Side-chain replacements in a minibinder for 7,8-dihydroneopterin aldolase

The target is 7,8-dihydroneopterin aldolase from Bacillota.

Target sequence: MDKILISGLKVFAYHGVNPEEKRDGQNFILDISAGVDLSRACRSDRLEDTVSYAKIIKTALRAMTESSCDLLERAAQRVADRIFEEYPPVMELSVLLKKPEAPIRADFGYVAVSIHRKRGEPVA

Starting binder: VEELARTPEVQEIIRDAARVLMRAEGLSPDEAFREAERLFLEFARAARARGLSDREITREFDHLVQRASNEAALRMNSAQ

Computed backbone of the complex, before any changes:
Amino acid sequence: MDKILISGLKVFAYHGVNPEEKRDGQNFILDISAGVDLSRACRSDRLEDTVSYAKIIKTALRAMTESSCDLLERAAQRVADRIFEEYPPVMELSVLLKKPEAPIRADFGYVAVSIHRKRGEPVA
Amino acid sequence: VEELARTPEVQEIIRDAARVLMRAEGLSPDEAFREAERLFLEFARAARARGLSDREITREFDHLVQRASNEAALRMNSAQ
Repeated sequence: MDKILISGLKVFAYHGVNPEEKRDGQNFILDISAGVDLSRACRSDRLEDTVSYAKIIKTALRAMTESSCDLLERAAQRVADRIFEEYPPVMELSVLLKKPEAPIRADFGYVAVSIHRKRGEPVA
Repeated sequence: VEELARTPEVQEIIRDAARVLMRAEGLSPDEAFREAERLFLEFARAARARGLSDREITREFDHLVQRASNEAALRMNSAQ
């Protein structure tokens, strides 16, 4: 399936279980892969025949920042839910949510969750 | 603090802040960069007086700029 890719979207938010995380916030990084049939837009060169990646970014930012979550899993799922809700042509999503500033006593680049969802697929 | 401002990492954050100022305030690129640099220096001097390290200053300024960037992006109308 054709994809719209958003890589390295930096988002400041307050997700985390630790009081310092909830108080101070930190940067997160999103990679989003949205499965959309792009064949019509490829032929027509018309904006209405695709899904705006700028609008997907805005939806993801809103989903990440409107309230805090304890878990990365929950935050990633909320991003996916909002993108499916707002953009009917999106048939599948991969969301990689990175937490490069995780307060863990270890030497690492980031911890992350990666979810993959298809439209209409039950999560609960 | 002037030496910290010249580091590549802080220069990149200052450029990010300048882009936010251009979008939010309508400043020219040169005006936005000068204002962003001034804001960093003001922030850094206050943070140094609080006892923060160069690493902490850089991180806290980056968080401030990214917060402002997110807010600006949420307010903009987008056609693409």

All structures and changes in binding here are computational predictions, unconfirmed by measurement.

Problem: Q66, on the binder's fourth helix, lies against target K10, F12 and N27 and hydrogen-bonds to K10's backbone. True or false: Q66G weakens predicted binding.

Solution: False. Predicted binding strengthens, and this variant becomes the baseline, the design that trials build on. Glycine makes little contact, and binder H63 loses its packing with target E101. However, binder D62 gains a backbone hydrogen bond with target N27, and binder N70 settles against target F12 and L61. Removing the side chain may let the helix seat better.

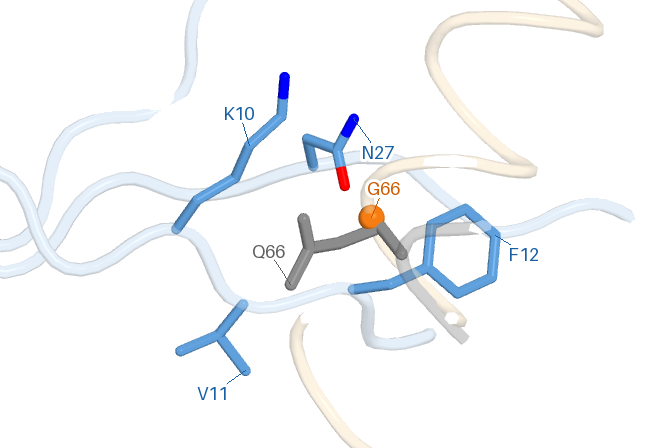
Q66G near target K10, F12 and N27, with the old side chain gray, the new orange and target residues blue. Throughout, dashed lines are the polar contacts of just the one model drawn; the text counts only contacts that most of the models share.

Problem: Binder N70 hydrogen-bonds to target F12's backbone and rests against F12 and L61. Say we make N70Q: gain, loss or no real change?

Solution: A large predicted loss. Glutamine keeps the hydrogen bond but loses the packing, suggesting that its extra methylene spoils a close fit.

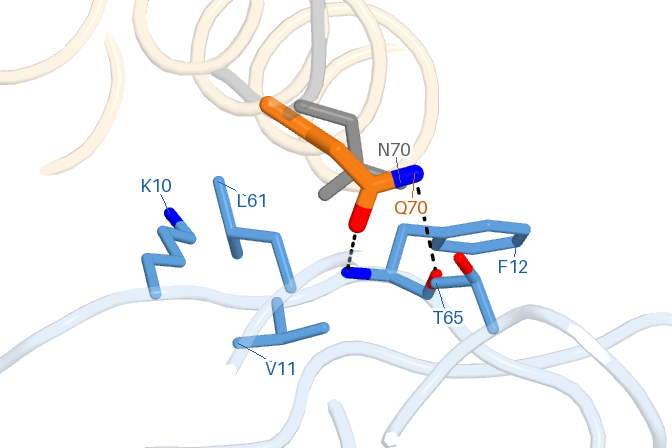
N70Q near target F12 and L61.

Problem: D16, on the binder's second helix, forms a salt bridge with target K10. Should D16N bind more or less avidly than the baseline?

Solution: About equally, by prediction, so D16 stays. Neutral asparagine only grazes K10, while binder M76 gains contact with target K58. The salt bridge seems dispensable.

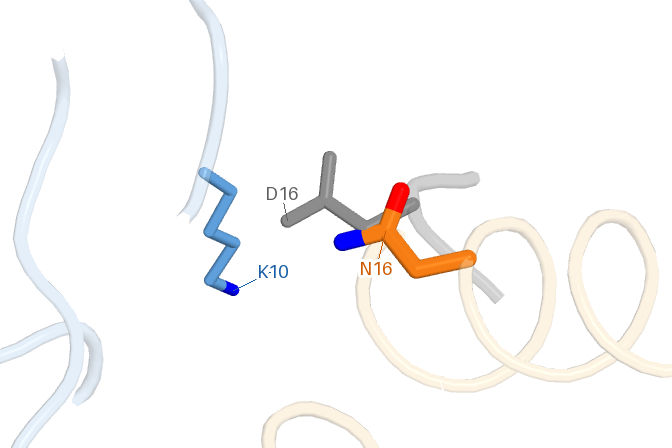
D16N near target K10.

Problem: Binder R67 leans on target F12, whose backbone hydrogen-bonds to binder N70. Does R67K with N70L improve binding, or is it a liability?

Solution: It's a severe predicted liability, leaving no reliable bound arrangement. Leucine's side chain cannot hydrogen-bond, but this trial cannot separate the two replacements.

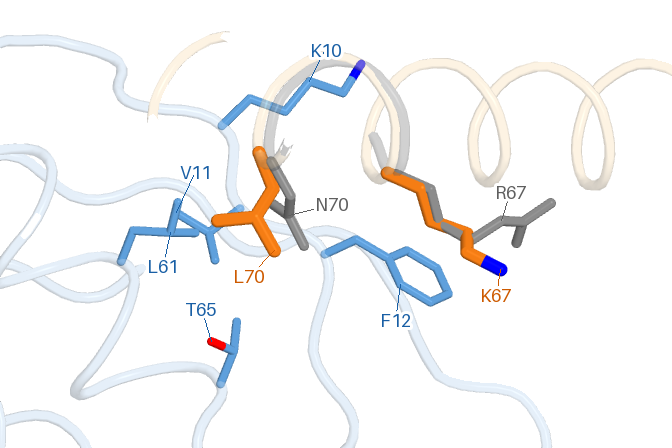
R67K and N70L overlaid on the baseline pose, near target F12 and L61.

Problem: Late in the binder's fourth helix, A73 grazes target I57, K58 and L61. Binder L74 contacts L61 and makes a backbone hydrogen bond to K58. How does A73I with L74R look for binding?

Solution: Promising: predicted binding improves, and both replacements join the baseline. Isoleucine nestles against target I57, K58 and L61, arginine makes only glancing contacts, and binder M76 gains packing with K58. Better coverage of this largely hydrophobic patch is a plausible reason, though neither replacement is tested alone.

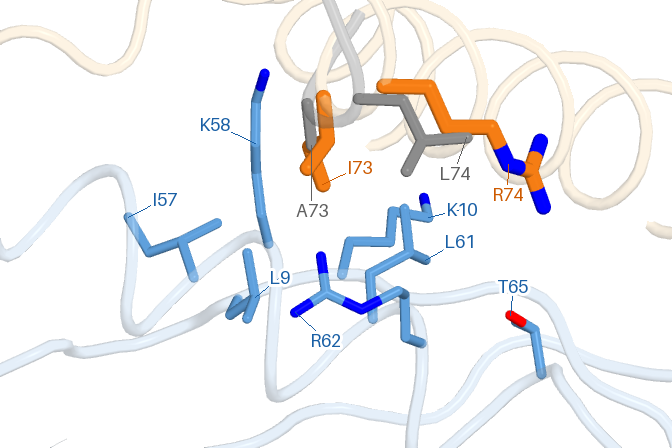
A73I and L74R near target I57, K58, L61 and T65.

Problem: Binder N70 still holds target F12's backbone and touches L61. Were the binder to carry N70L alone, how would it fare?

Solution: Far worse than the baseline, by prediction, with no dependable placement. Leucine alone suffices to do the damage, perhaps by leaving a target backbone group without its polar partner.

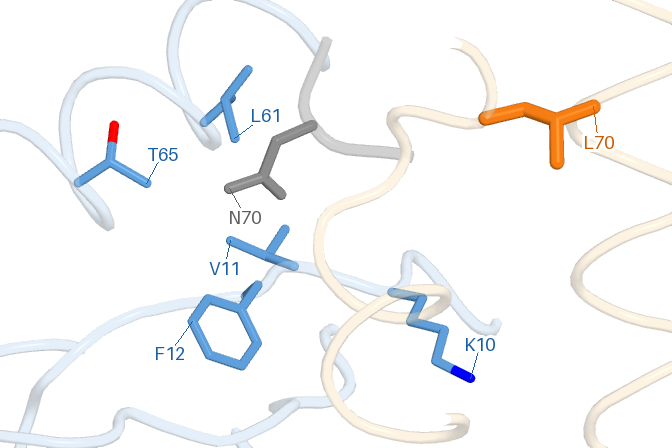
N70L overlaid on the baseline pose, near target F12 and L61.

Problem: Binder G66 scarcely meets target K10, F12 and N27. True or false: G66E weakens predicted binding.

Solution: True, and greatly: no convincing complex is predicted. Glutamate could in principle pair with K10, but there is probably too little room.

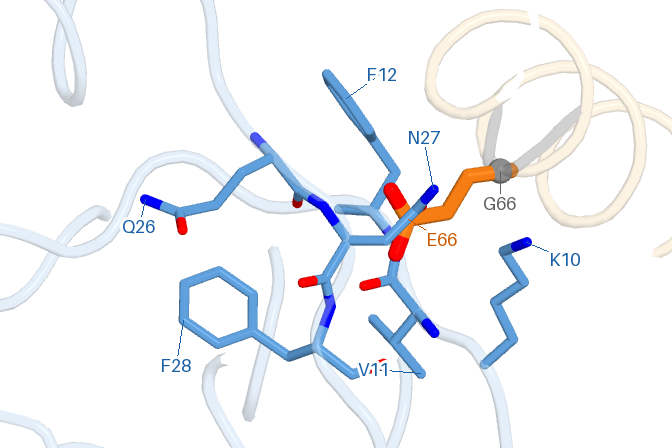
G66E overlaid on the baseline pose, near target K10, F12 and N27.

Problem: Binder R74 skims target K58, L61 and T65. Q80, ending the binder's tail, touches target Y53 and makes backbone hydrogen bonds with S52 and A54. Say we combine R74E and Q80F: gain, loss or no real change?

Solution: No real predicted change, so neither is kept. Glutamate adds a salt bridge to target R62, packing with L61 and a backbone hydrogen bond to K58. Phenylalanine retains only the S52 bond. These gains and losses may cancel.

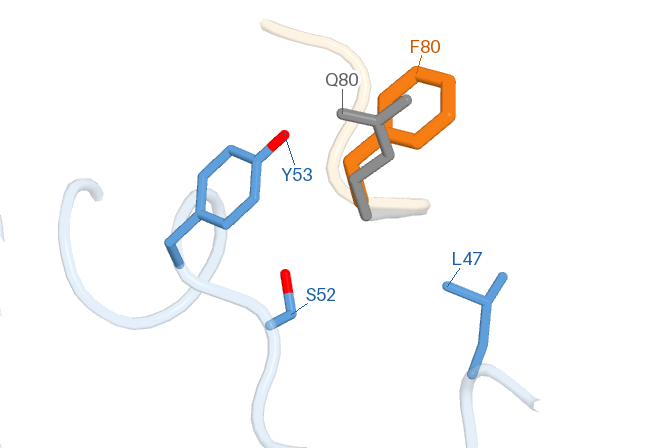
Q80F near target L47, S52 and Y53.

Problem: Binder H63 sits against target F12, Q26 and E101, hydrogen-bonding to E101. Binder S78 meets target A54, K55 and K58, with a backbone hydrogen bond to S52. Should H63W with S78Q bind more or less avidly?

Solution: Far less avidly, by prediction, and without a trustworthy pose. Either larger side chain could crowd its site.

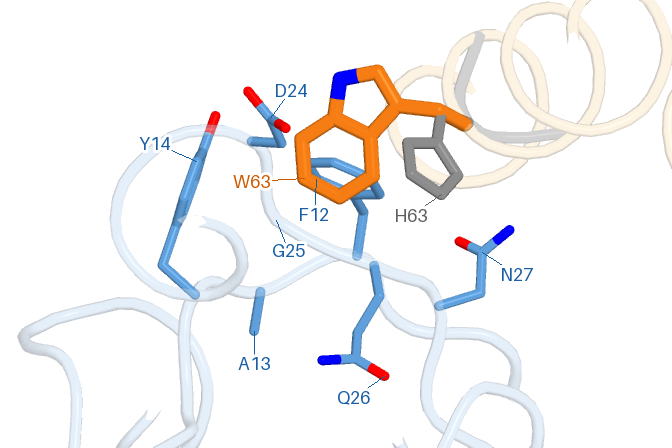
H63W overlaid on the baseline pose, near target F12 and Q26.

Problem: Binder H63 engages target F12, Q26 and E101, while binder N77 hardly reaches target A54. Does H63Y with N77D improve binding, or is it a liability?

Solution: It's a major predicted liability, and the binder's placement becomes uncertain. Both pairs that enlarge H63 fare badly, which casts suspicion on that position without isolating it.

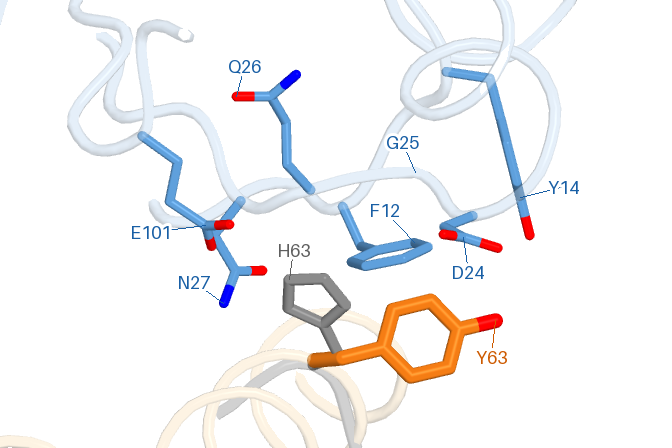
H63Y overlaid on the baseline pose, near target F12, Q26 and E101.

Problem: Binder R67 rests on target F12. How does the charge reversal R67E look?

Solution: Unremarkable, with predicted binding about unchanged, so R67 stays. Glutamate also lies against F12, and binder D16 gains packing with target K10. Charge seems to matter little at position 67.

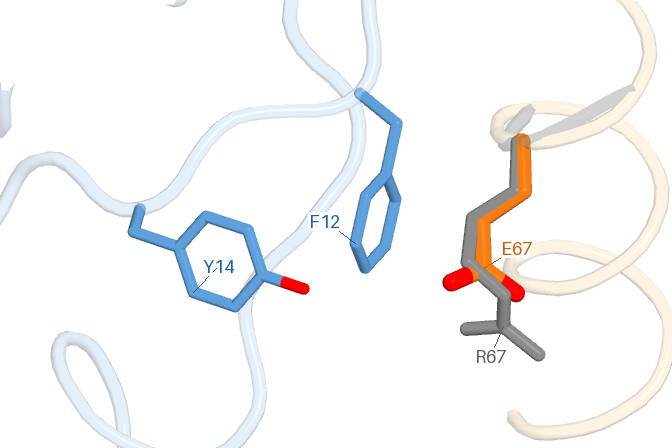
R67E near target F12 and Y14.

Problem: In the binder's tail, M76 covers target A54, I57 and K58 and makes a backbone hydrogen bond to K58. Were the binder to carry M76Q, how would it fare?

Solution: It is predicted to be on par with the baseline, which stands. Glutamine loses the packing but keeps the backbone bond, so methionine's hydrophobic contacts appear optional.

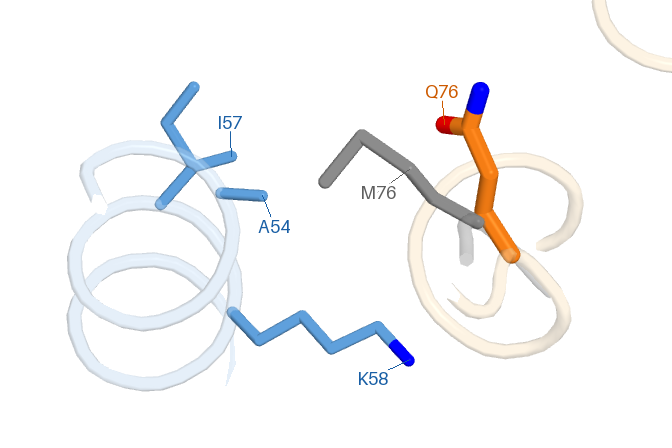
M76Q near target A54, I57 and K58.

Problem: Binder G66 faces target K10, F12 and N27 with minimal contact. True or false: G66R weakens predicted binding.

Solution: True, the predicted drop is large. Arginine contacts K10 and F12 but brings its positive charge close to K10's. Binder N70 gains a hydrogen bond to K10's backbone, yet binder D62 loses its K10 salt bridge and backbone bond with N27, and binder H63 loses target Q26. Since glutamine and glutamate also trail glycine, bulk is the likely common cause.

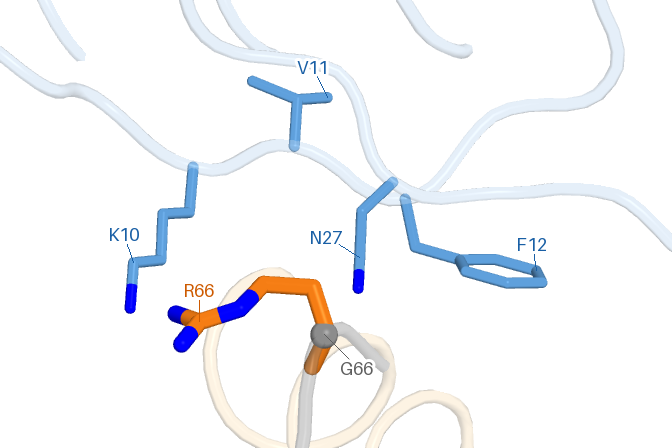
G66R near target K10, F12 and N27.

Problem: Binder R67 contacts target F12, and binder N77 brushes target A54. Say we introduce R67F and N77W: gain, loss or no real change?

Solution: A predicted loss. Both new residues touch much what the old ones did. Binder D16, V65 and S69 gain packing with target K10, while binder H63 loses target Q26. These contacts do not clearly explain the decline.

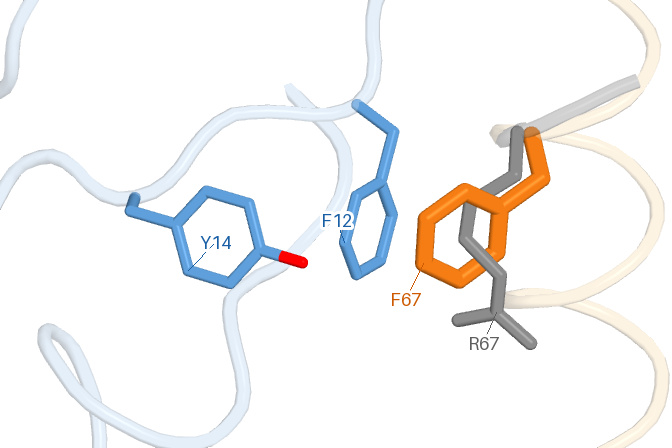
R67F near target F12 and Y14.

Problem: Binder N70 fits against target F12 and L61, bonded to F12's backbone. Should N70I bind more or less avidly?

Solution: Much less avidly, by prediction, with no credible docked structure. Isoleucine lacks the amide, and glutamine has one yet also fares badly, so the site probably needs both asparagine's polarity and its length.

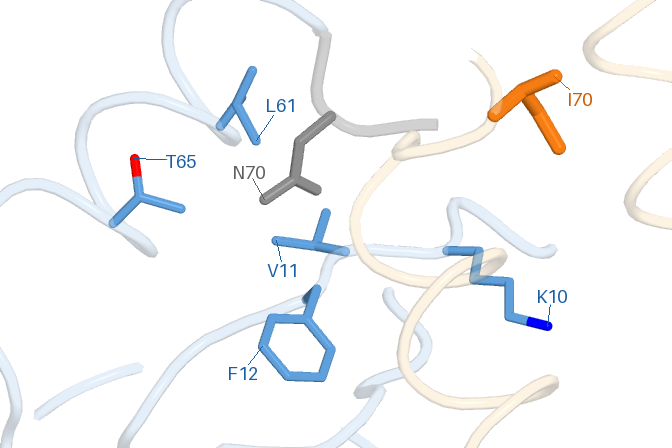
N70I overlaid on the baseline pose, near target F12 and L61.

Problem: Binder D16 pairs its charge with target K10. Does D16Q improve binding, or is it a liability?

Solution: Neither; it's predicted to be neutral and is not kept. Glutamine touches K10 and hydrogen-bonds to it. As with asparagine, losing the charge seems to cost little.

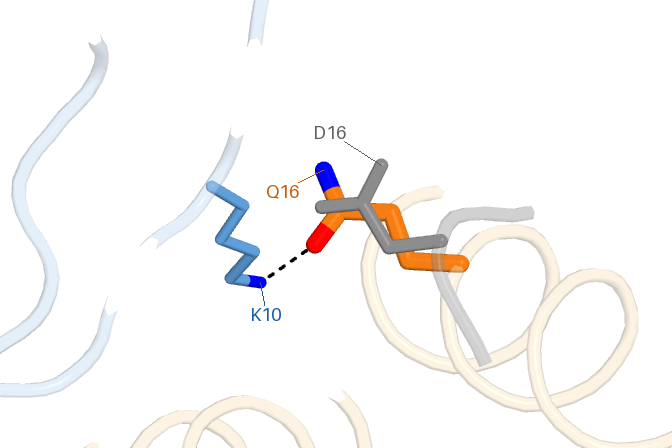
D16Q near target K10.

Problem: In the binder's tail, A79 only just reaches target L47. How does A79K look?

Solution: Unremarkable: predicted binding hardly shifts, and A79 stays. Lysine merely skims target L47 and S52, probably remaining mostly in solvent.

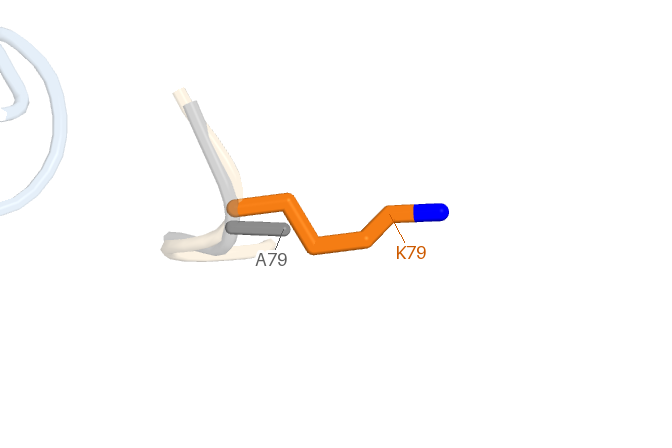
A79K, with no target residue close enough to draw.

The best design in the series carries Q66G, A73I and L74R. It ranks far above the start in predicted binding, with a confidently modelled interface.

Final binder: VEELARTPEVQEIIRDAARVLMRAEGLSPDEAFREAERLFLEFARAARARGLSDREITREFDHLVGRASNEAIRRMNSAQ

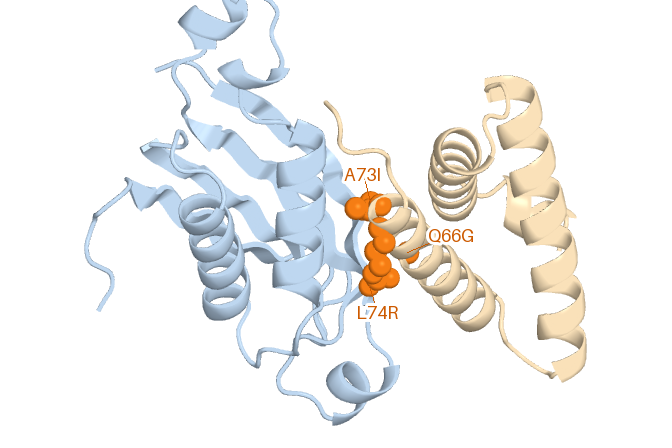
The final complex, with the target pale blue, the binder pale orange and side chains that differ from the start as orange spheres.

The predictions favor a binder helix seated closely against target K10, F12 and N27. The clearest preferences are glycine at binder position 66, which leaves room, and asparagine at 70, which reaches F12's backbone. Nearby, binder D62 pairs with target K10, binder R59 pairs with target E101, and binder H63 contacts F12 and E101. Isoleucine at 73, favored together with R74, covers the target helix around I57 and L61, while the binder's tail makes backbone hydrogen bonds with target S52, A54 and K58.

Binder positions 16, 76 and 79 tolerate the replacements tried, and 67 accepts glutamate. The predictions argue against bulk at 66 and longer or hydrophobic side chains at 70. Larger rings at 63, and aromatics at 67 and 77, also look unfavorable, although that evidence comes only from paired replacements.